Engineer: The target is a rhodanese domain-containing protein from Deinococcus.

Target sequence: MTQKIEPDELQHLQTQHNQPLIVDVRSEEEYLAGHVPGAIHIPLADLASRIGDLPQQTIVPYCNMFHPGSSRGEQARDLLQSHGLDARVLEGGFQGWKKAGLPVEEEL

Starting antibody Fv, numbered sequentially along each chain: VH: QVHLVQSGAEVKEPGSSVTVSCKASGGSFRKDYISWVRQAPGQGLEWMGGISPSTRLVTSAQRFQGRVTFTADESTTTVYMDLSSLRSDDTAVYYCARGKKTRSKGIYGIIITGFDSWGQGTLVTVSS VL: EIVMTQSPATLSLSSGERATLSCRASRSSIFPVAWYQQKPGQAPRLLIYDASKRATGFSARFAGSGSGTEFTLTISSLQSEDSAIYYCQQLFYNYPWTFGQGTKVEIK

In silico complex, binder last:
Amino acid sequence: MTQKIEPDELQHLQTQHNQPLIVDVRSEEEYLAGHVPGAIHIPLADLASRIGDLPQQTIVPYCNMFHPGSSRGEQARDLLQSHGLDARVLEGGFQGWKKAGLPVEEEL
Amino acid sequence: QVHLVQSGAEVKEPGSSVTVSCKASGGSFRKDYISWVRQAPGQGLEWMGGISPSTRLVTSAQRFQGRVTFTADESTTTVYMDLSSLRSDDTAVYYCARGKKTRSKGIYGIIITGFDSWGQGTLVTVSS
Amino acid sequence: EIVMTQSPATLSLSSGERATLSCRASRSSIFPVAWYQQKPGQAPRLLIYDASKRATGFSARFAGSGSGTEFTLTISSLQSEDSAIYYCQQLFYNYPWTFGQGTKVEIK
Repeated sequence: MTQKIEPDELQHLQTQHNQPLIVDVRSEEEYLAGHVPGAIHIPLADLASRIGDLPQQTIVPYCNMFHPGSSRGEQARDLLQSHGLDARVLEGGFQGWKKAGLPVEEEL
Repeated sequence: QVHLVQSGAEVKEPGSSVTVSCKASGGSFRKDYISWVRQAPGQGLEWMGGISPSTRLVTSAQRFQGRVTFTADESTTTVYMDLSSLRSDDTAVYYCARGKKTRSKGIYGIIITGFDSWGQGTLVTVSS
Repeated sequence: EIVMTQSPATLSLSSGERATLSCRASRSSIFPVAWYQQKPGQAPRLLIYDASKRATGFSARFAGSGSGTEFTLTISSLQSEDSAIYYCQQLFYNYPWTFGQGTKVEIK
């Protein structure tokens, strides 16, 4: 099972009819300041109680991916996978997405 | 206020293609999601897909895969729907519509919560 | 694919009566439902977004409610100008974003 997805691959899949569900597991303030286009926001602490609401398709959780060790994005992936969902963490997180020069969505 | 103006009615032969344009004004075109919905005579509404103009990201209903293409031209603030291999059951009014982005409290984050501006519709008639 | 089932197909009422329109999703979701009003020869018009929020230009007579699989549109005092076909639509992340088949509201 693929454990991660690169930013350019994720953008490519966004053009497909069964596009991945992108889940920003960061804080609300981080989400509103900028996020991957089309991402919904479920902070990691709330994810377990919301798994039943998620669609049966590839889910791509992400955080900032700016630290050593286990990230919130990787923890979200592991939680989703433990419930039988196809989850892949965004490589490099939001920082990796921006570094790839990809579009960012902000508060309305 | 976003205002959407579509190209005029078309009469097409089976097997041909049609392009319907949708010009947007009065809004931030780059930030919009423009969707296409069709309605056969006397029938309900059928979502076809859409495009985000700034990213060119395209979504489409599976039943139209391989036949429909959505494109956007930022310089003219116009989106296009191209439907190929036309057949008689493609006869319909085709609407473009803008997705309303809302910070939903009961849903997580900024999402599309409805289509709040609609073009006037374009009748495409497929006849032999 | 999510099927949206509307009932009744036709609702014939007198002016001033309360209209209740139902919309059922084949699958539960936390994502939004919208309602549209369409009069003959016109494009659909957004009436309710995000399940319960009323669009600009519609009076407080119109109210949307519901969650999960069951959604309701009520018109508290039916007026002659409310004669139209009403459609619900799910925007439950997964494509396609399907509409119900419509409920025609008629004034006797």

Analyst: All structures and binding outcomes here are computed, and none is measured.

Engineer: What does VH Lys101Met + Arg103Ile do?

Analyst: It is predicted to weaken binding sharply. In the parent sequence, these CDR-H3 residues form salt bridges, Lys101 with target Glu105 and Arg103 with target Glu28, and Arg103 also lies against target Leu32. The variant has no reliable pose. Removing positive charge opposite acidic residues probably hurts, though neither swap is isolated.

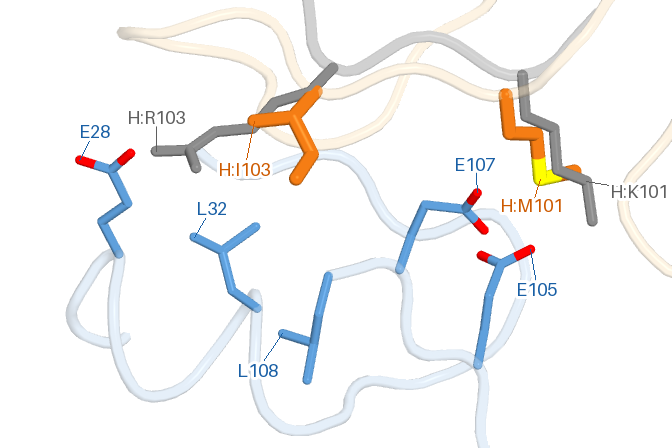
VH Lys101Met + Arg103Ile with target Glu28, Leu32 and Glu105; old side chains are gray, new ones orange and target residues blue. The close-ups each come from a single predicted structure, whose polar contacts are dashed; only those that persist from model to model count as bonds in the text.

Engineer: And VL Pro96Val, in CDR-L3?

Analyst: The calculation favors it, and it becomes the parent sequence. Neither residue makes lasting target contact, but the pose shifts. VH Thr55 moves from target Pro103 to Glu105, VH Leu57 reaches target Pro37, and VL Tyr93 hydrogen-bonds to the target's Asp53 backbone, while some CDR-H3 contacts fade. Releasing proline's backbone constraint may let the loop settle differently.

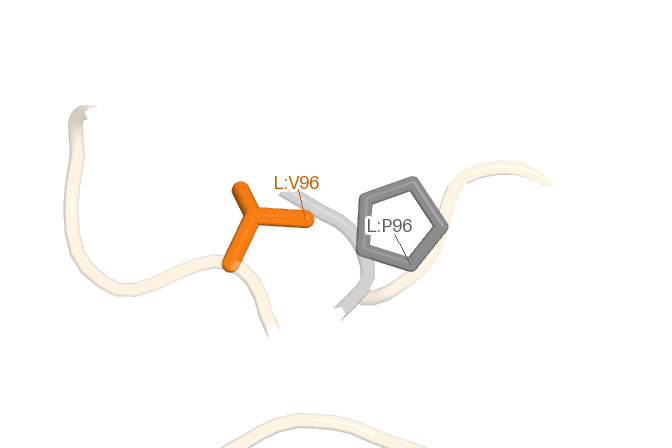
VL Pro96Val, with the old binder laid onto the new pose and no target residue close enough to draw.

Engineer: How about VH Tyr108Val, in CDR-H3?

Analyst: This variant underperforms in silico and is dropped. Tyrosine's backbone hydrogen-bonds to the backbone of target His41, whereas valine only rests against that residue. A short, beta-branched side chain may suit this backbone pairing poorly.

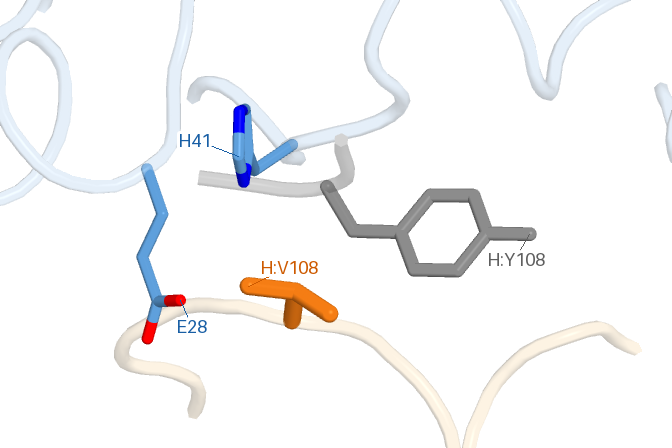
VH Tyr108Val with target Glu28 and His41, the old binder laid onto the new pose.

Engineer: What happens with VH Ile110Pro + VL Trp97Phe?

Analyst: The pair is predicted to diminish binding, so the parent sequence stays. VH Ile110 makes a backbone hydrogen bond to target Tyr31 and touches target His35 and Leu108. Proline only grazes the surface and loses that bond, plausibly because it has no amide hydrogen and constrains the loop. Neither residue at VL 97 holds a target contact.

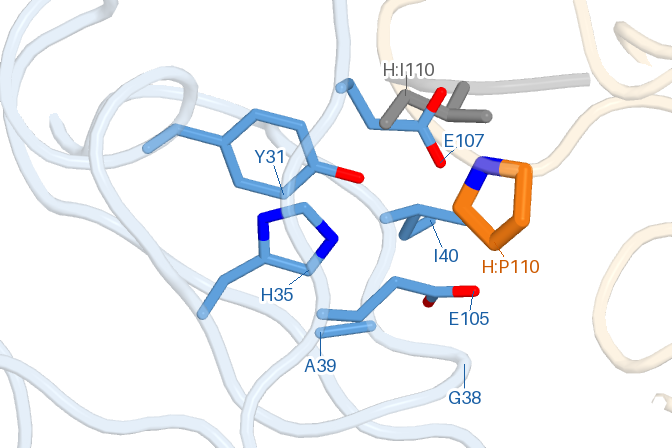
VH Ile110Pro with target Tyr31, His35, Glu105 and Glu107.

Engineer: What about VL Tyr95Lys, in CDR-L3?

Analyst: It is strongly disfavored by the calculation and set aside. Tyrosine brushes target Glu105, but lysine forms no salt bridge there and merely skims target Gln19 and Gly38. The pose shifts, separating VH Thr55 from Glu105 and breaking VL Asn94's hydrogen bond to the target's Pro20 backbone. The ring may help position the loop.

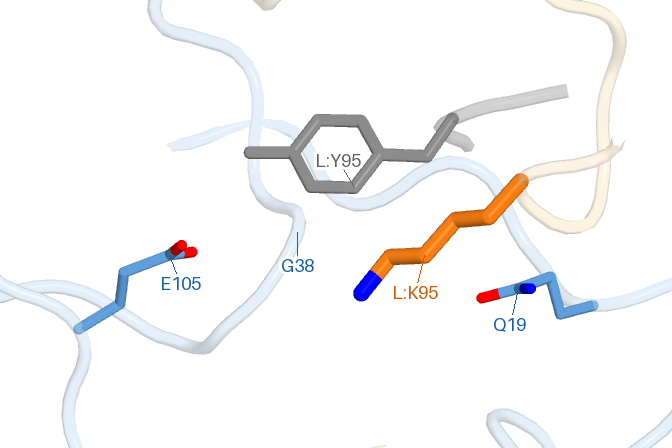
VL Tyr95Lys with target Gln19, Gly38 and Glu105.

Engineer: And VH Thr102Phe + Tyr108Ser?

Analyst: Together they are predicted to be deleterious, and neither is kept. Serine preserves the backbone pairing with target His41, while phenylalanine loses threonine's faint contact with target Leu108. In CDR-H2, VH Thr55 trades target Glu105 for Pro103, and VH Leu57 leaves target Pro37. Keeping the His41 pairing is apparently not enough.

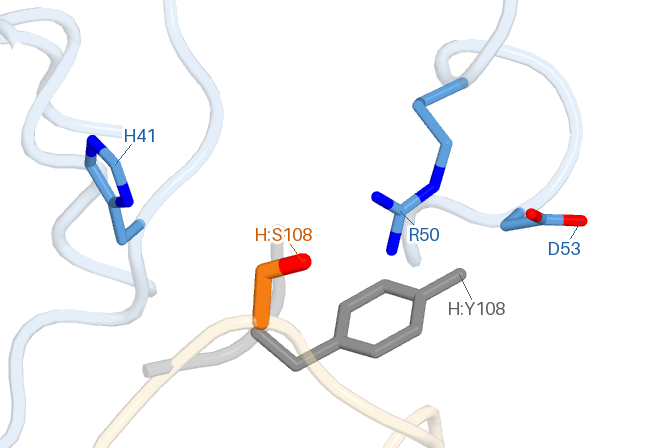
VH Tyr108Ser with target His41, Arg50 and Asp53.

Engineer: How does VH Lys100Leu + Ile107His fare?

Analyst: It is predicted to boost binding, and both swaps enter the parent sequence. VH 100 stays off the target. Histidine gives up isoleucine's backbone bonds to target His41 and Ile42, only brushing His41 and Arg50. Elsewhere, VH Lys101 gains a salt bridge to target Glu107, and the VH Gly106 backbone bonds to target Arg50. The benefit may come from CDR-H3 resettling, with neither swap isolated.

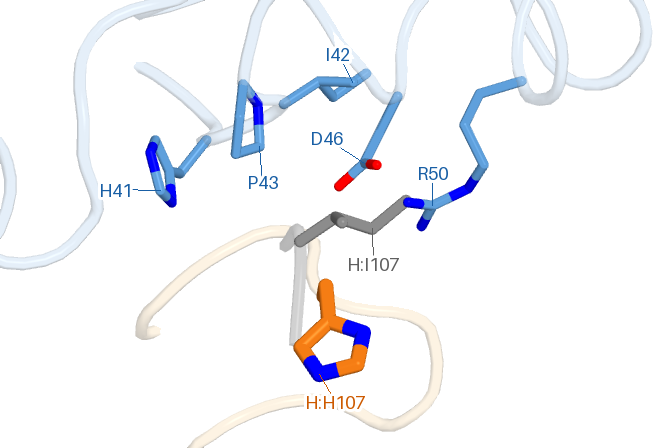
VH Ile107His with target His41, Ile42 and Arg50.

Engineer: What about VH Ile110Val + VL Leu91Asn?

Analyst: This variant outperforms the parent sequence in silico and replaces it. Valine keeps the backbone bond to target Tyr31 and the contact with target Glu107, and nestles against Tyr31 instead of Leu32. VL 91 stays off the target, but nearby VL Asn94 gains a hydrogen bond to the target's Gly38 backbone. Either swap could be responsible.

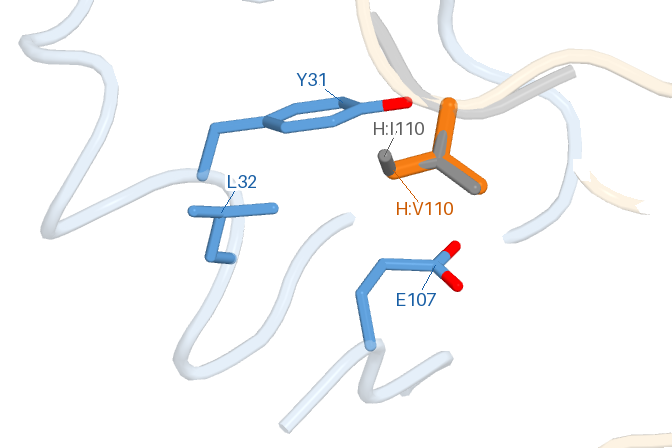
VH Ile110Val with target Tyr31, Leu32 and Glu107.

Engineer: And VH Lys101Leu + Gly109Tyr?

Analyst: A large loss of binding is predicted, so the parent sequence stands. Leucine touches target Glu105 but cannot replace lysine's salt bridges to Glu105 and Glu107. Glycine sits lightly beside target Tyr31 and His41; the new tyrosine reaches target Ile40, which VH Tyr108 no longer touches. Lost charge and crowding could both contribute.

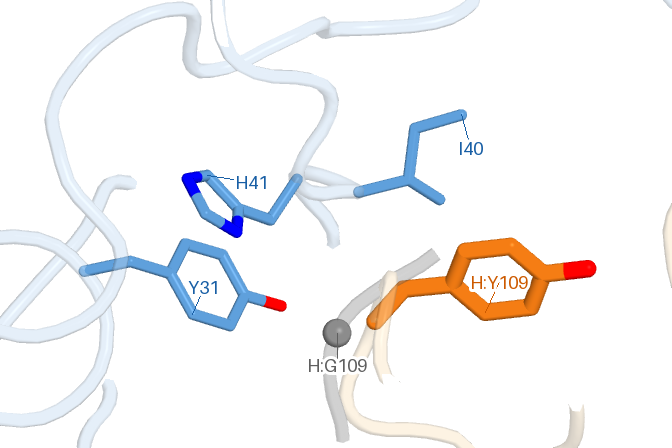
VH Gly109Tyr with target Tyr31, Ile40 and His41.

Engineer: What do VH Arg103Lys + Gly109Ser do?

Analyst: They are predicted to weaken binding greatly and are discarded. Lysine keeps the charge but loses arginine's hold on target Glu28 and Leu32, perhaps for lack of reach. Serine presses against target Tyr31 and His41, while VH Tyr108 loses its His41 backbone pairing and its contacts with target Ile40 and Ile42. Even a small side chain at VH 109 may dislodge its neighbor.

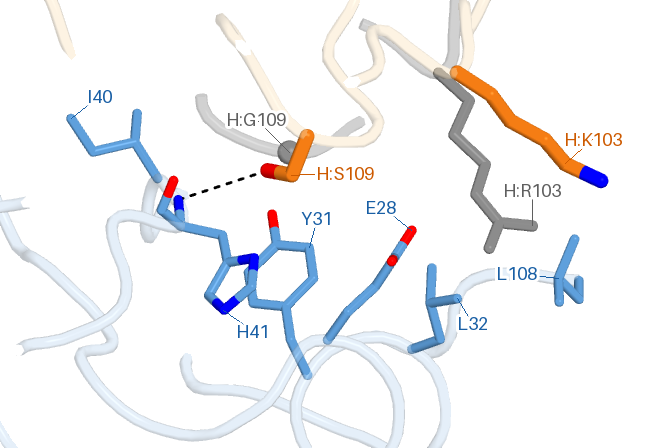
VH Arg103Lys + Gly109Ser with target Glu28, Tyr31, Leu32 and His41.

Engineer: How about VH Leu57Phe + Tyr108Leu?

Analyst: That is predicted to be neutral, leaving the parent sequence unchanged. Phenylalanine retains the contacts with target Gln14 and Pro37 and adds Gly38. Leucine at VH 108 loses target Ile42 but keeps Ile40 and the His41 backbone pairing. Both sites seem to accept another sizable hydrophobic residue, unless the effects cancel.

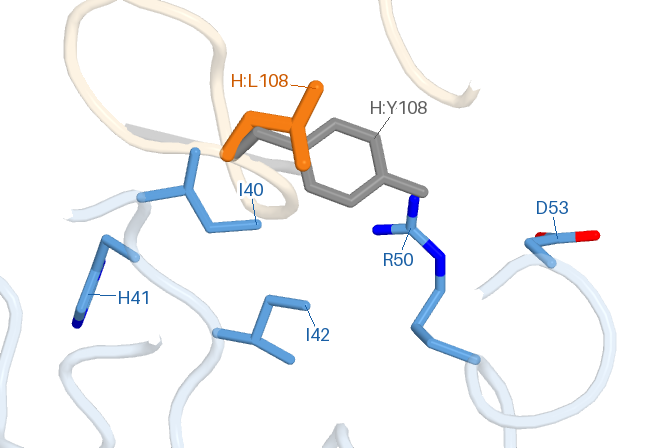
VH Tyr108Leu with target Ile40, His41 and Ile42.

Engineer: And VH Lys31Thr + VL Tyr93Phe?

Analyst: The calculation is indifferent, and neither is adopted. In CDR-H1, threonine loses lysine's hydrogen bond to the target's Leu108 backbone and just grazes Glu106. In CDR-L3, phenylalanine still meets target Gln57 and adds contact with target Gln19, including a backbone hydrogen bond. The tyrosine hydroxyl looks dispensable.

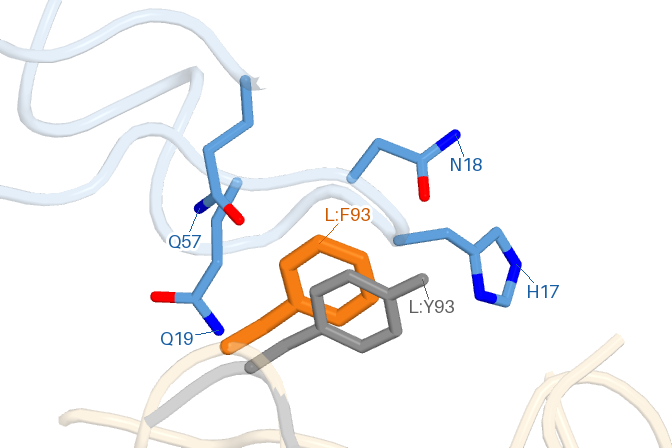
VL Tyr93Phe with target Gln19 and Gln57.

Engineer: What happens with VH Tyr108Asp + VL Ile30Val?

Analyst: The calculation heavily disfavors them, so the parent sequence holds. Aspartate keeps the His41 backbone pairing and gains a salt bridge to target Arg50, but abandons target Ile40 and Ile42. In CDR-L1, valine retains target Leu21 and Leu54 but loses Asp53. The new bridge apparently cannot repay the lost packing, though the cost may be shared.

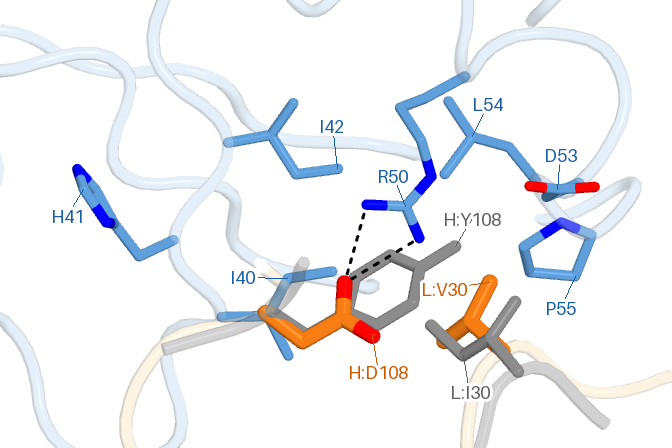
VH Tyr108Asp + VL Ile30Val with target Ile40, Ile42, Arg50, Asp53 and Leu54.

Engineer: What about VH Leu57Ile + Gly109Ala?

Analyst: This variant underperforms badly in silico and is dropped. Isoleucine keeps target Pro37 but loses Gln14. Alanine leans on target His41, and VH Tyr108's backbone pairing there disappears, as it does with serine. Every replacement of VH Gly109 accompanies a large predicted loss, suggesting tight space or a need for glycine's flexibility, although each comes with another swap.

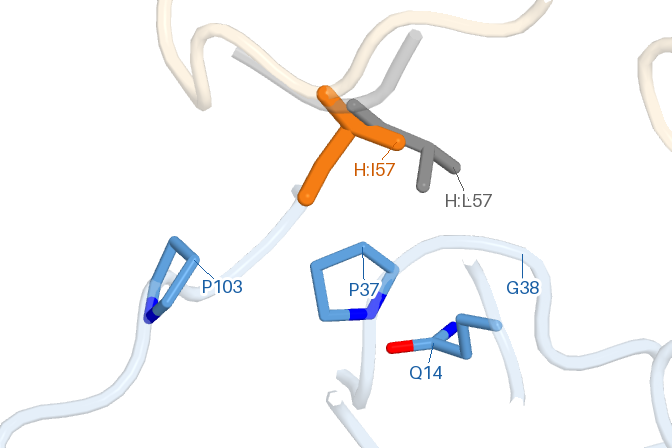
VH Leu57Ile with target Gln14 and Pro37.

Engineer: And VH Tyr108Arg + VL Tyr93Phe?

Analyst: They are predicted to be highly deleterious and are not retained. Arginine loses the backbone pairing and target Ile42, only skimming Ile40 and His41. Phenylalanine still touches target Gln57 and appears in an earlier neutral variant, so arginine is the likelier cause. Its charge may fit poorly beside hydrophobic residues and target Arg50.

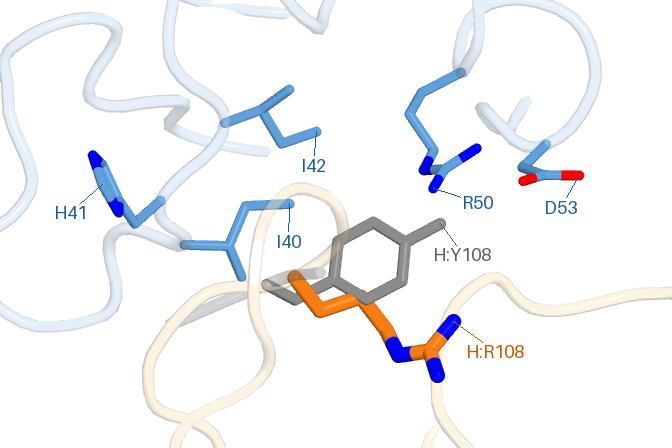
VH Tyr108Arg with target Ile40, His41, Ile42 and Arg50.

Engineer: How does VH Thr55Val fare?

Analyst: Predicted binding is essentially unchanged, so threonine stays. Both residues sit against target Pro37, Pro103 and Glu105. They are similar in shape, which suggests that fit matters more here than the hydroxyl.

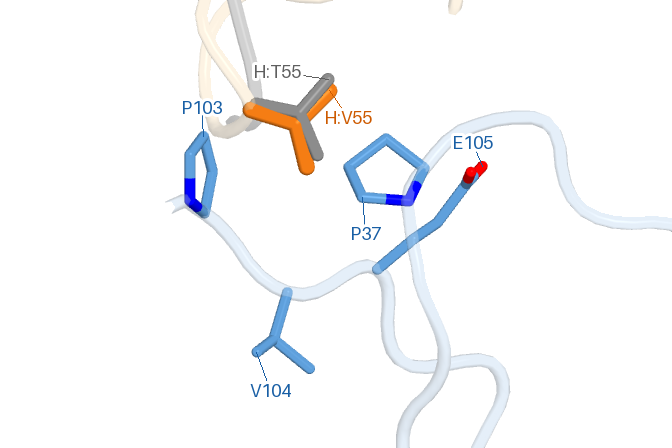
VH Thr55Val with target Pro37, Pro103 and Glu105.

Engineer: And VL Trp97Phe alone?

Analyst: It is predicted to be neutral and is not carried forward. Neither ring makes a persistent target contact. This points to VH Ile110Pro as the source of the earlier pair's loss, although the parent sequence has since changed.

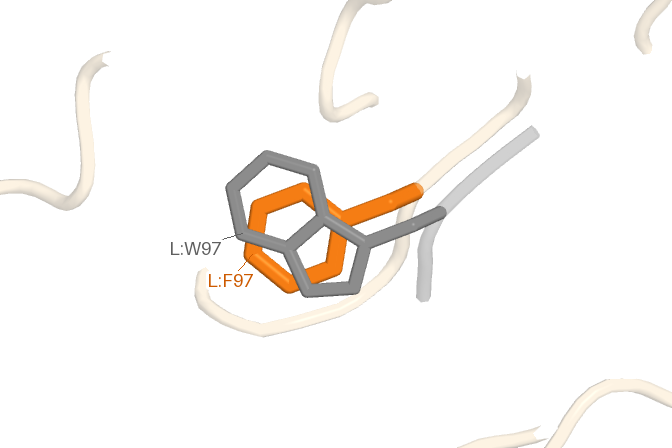
VL Trp97Phe, with no target residue close enough to draw.

Engineer: Which design is best overall?

Analyst: The one carrying VH Lys100Leu + Ile107His + Ile110Val and VL Leu91Asn + Pro96Val. It far outperforms the starting design in silico, with a confidently modelled interface.

Its sequence: VH: QVHLVQSGAEVKEPGSSVTVSCKASGGSFRKDYISWVRQAPGQGLEWMGGISPSTRLVTSAQRFQGRVTFTADESTTTVYMDLSSLRSDDTAVYYCARGLKTRSKGHYGVIITGFDSWGQGTLVTVSS VL: EIVMTQSPATLSLSSGERATLSCRASRSSIFPVAWYQQKPGQAPRLLIYDASKRATGFSARFAGSGSGTEFTLTISSLQSEDSAIYYCQQNFYNYVWTFGQGTKVEIK

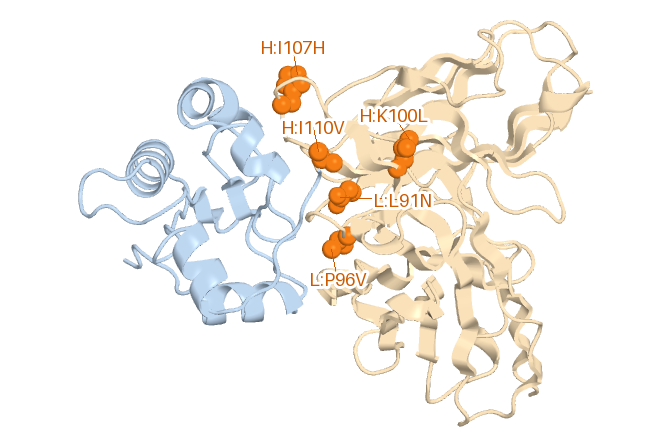
The whole final complex, with the target pale blue, the binder pale orange and side chains that differ from the start as orange spheres.

Engineer: What does this target want from a binder?

Analyst: The predictions favor a CDR-H3 that offers positive charge to the target's glutamates: VH Lys101 for Glu105 and Glu107, and VH Arg103 for Glu28. They favor a sizable, largely hydrophobic residue at VH 108, covering target Ile40 while pairing its backbone with His41. Glycine suits VH 109, and a compact hydrophobic residue at VH 110 keeps the backbone bond to target Tyr31.

Around that core, the models accept threonine or valine at VH 55 and leucine or phenylalanine at VH 57, beside target Pro37. VL Ile30 covers target Leu21 and Leu54, an aromatic VL 93 meets Gln57, and VL Asn94 and Tyr95 engage Gly38. Positions off the interface can matter too, as VL Pro96Val shows.

The predictions argue against removing the CDR-H3 salt bridges, small or charged residues at VH 108, side chains at VH 109, proline at VH 110 and lysine at VL 95. Most of those warnings rest on paired swaps, so they remain inferences.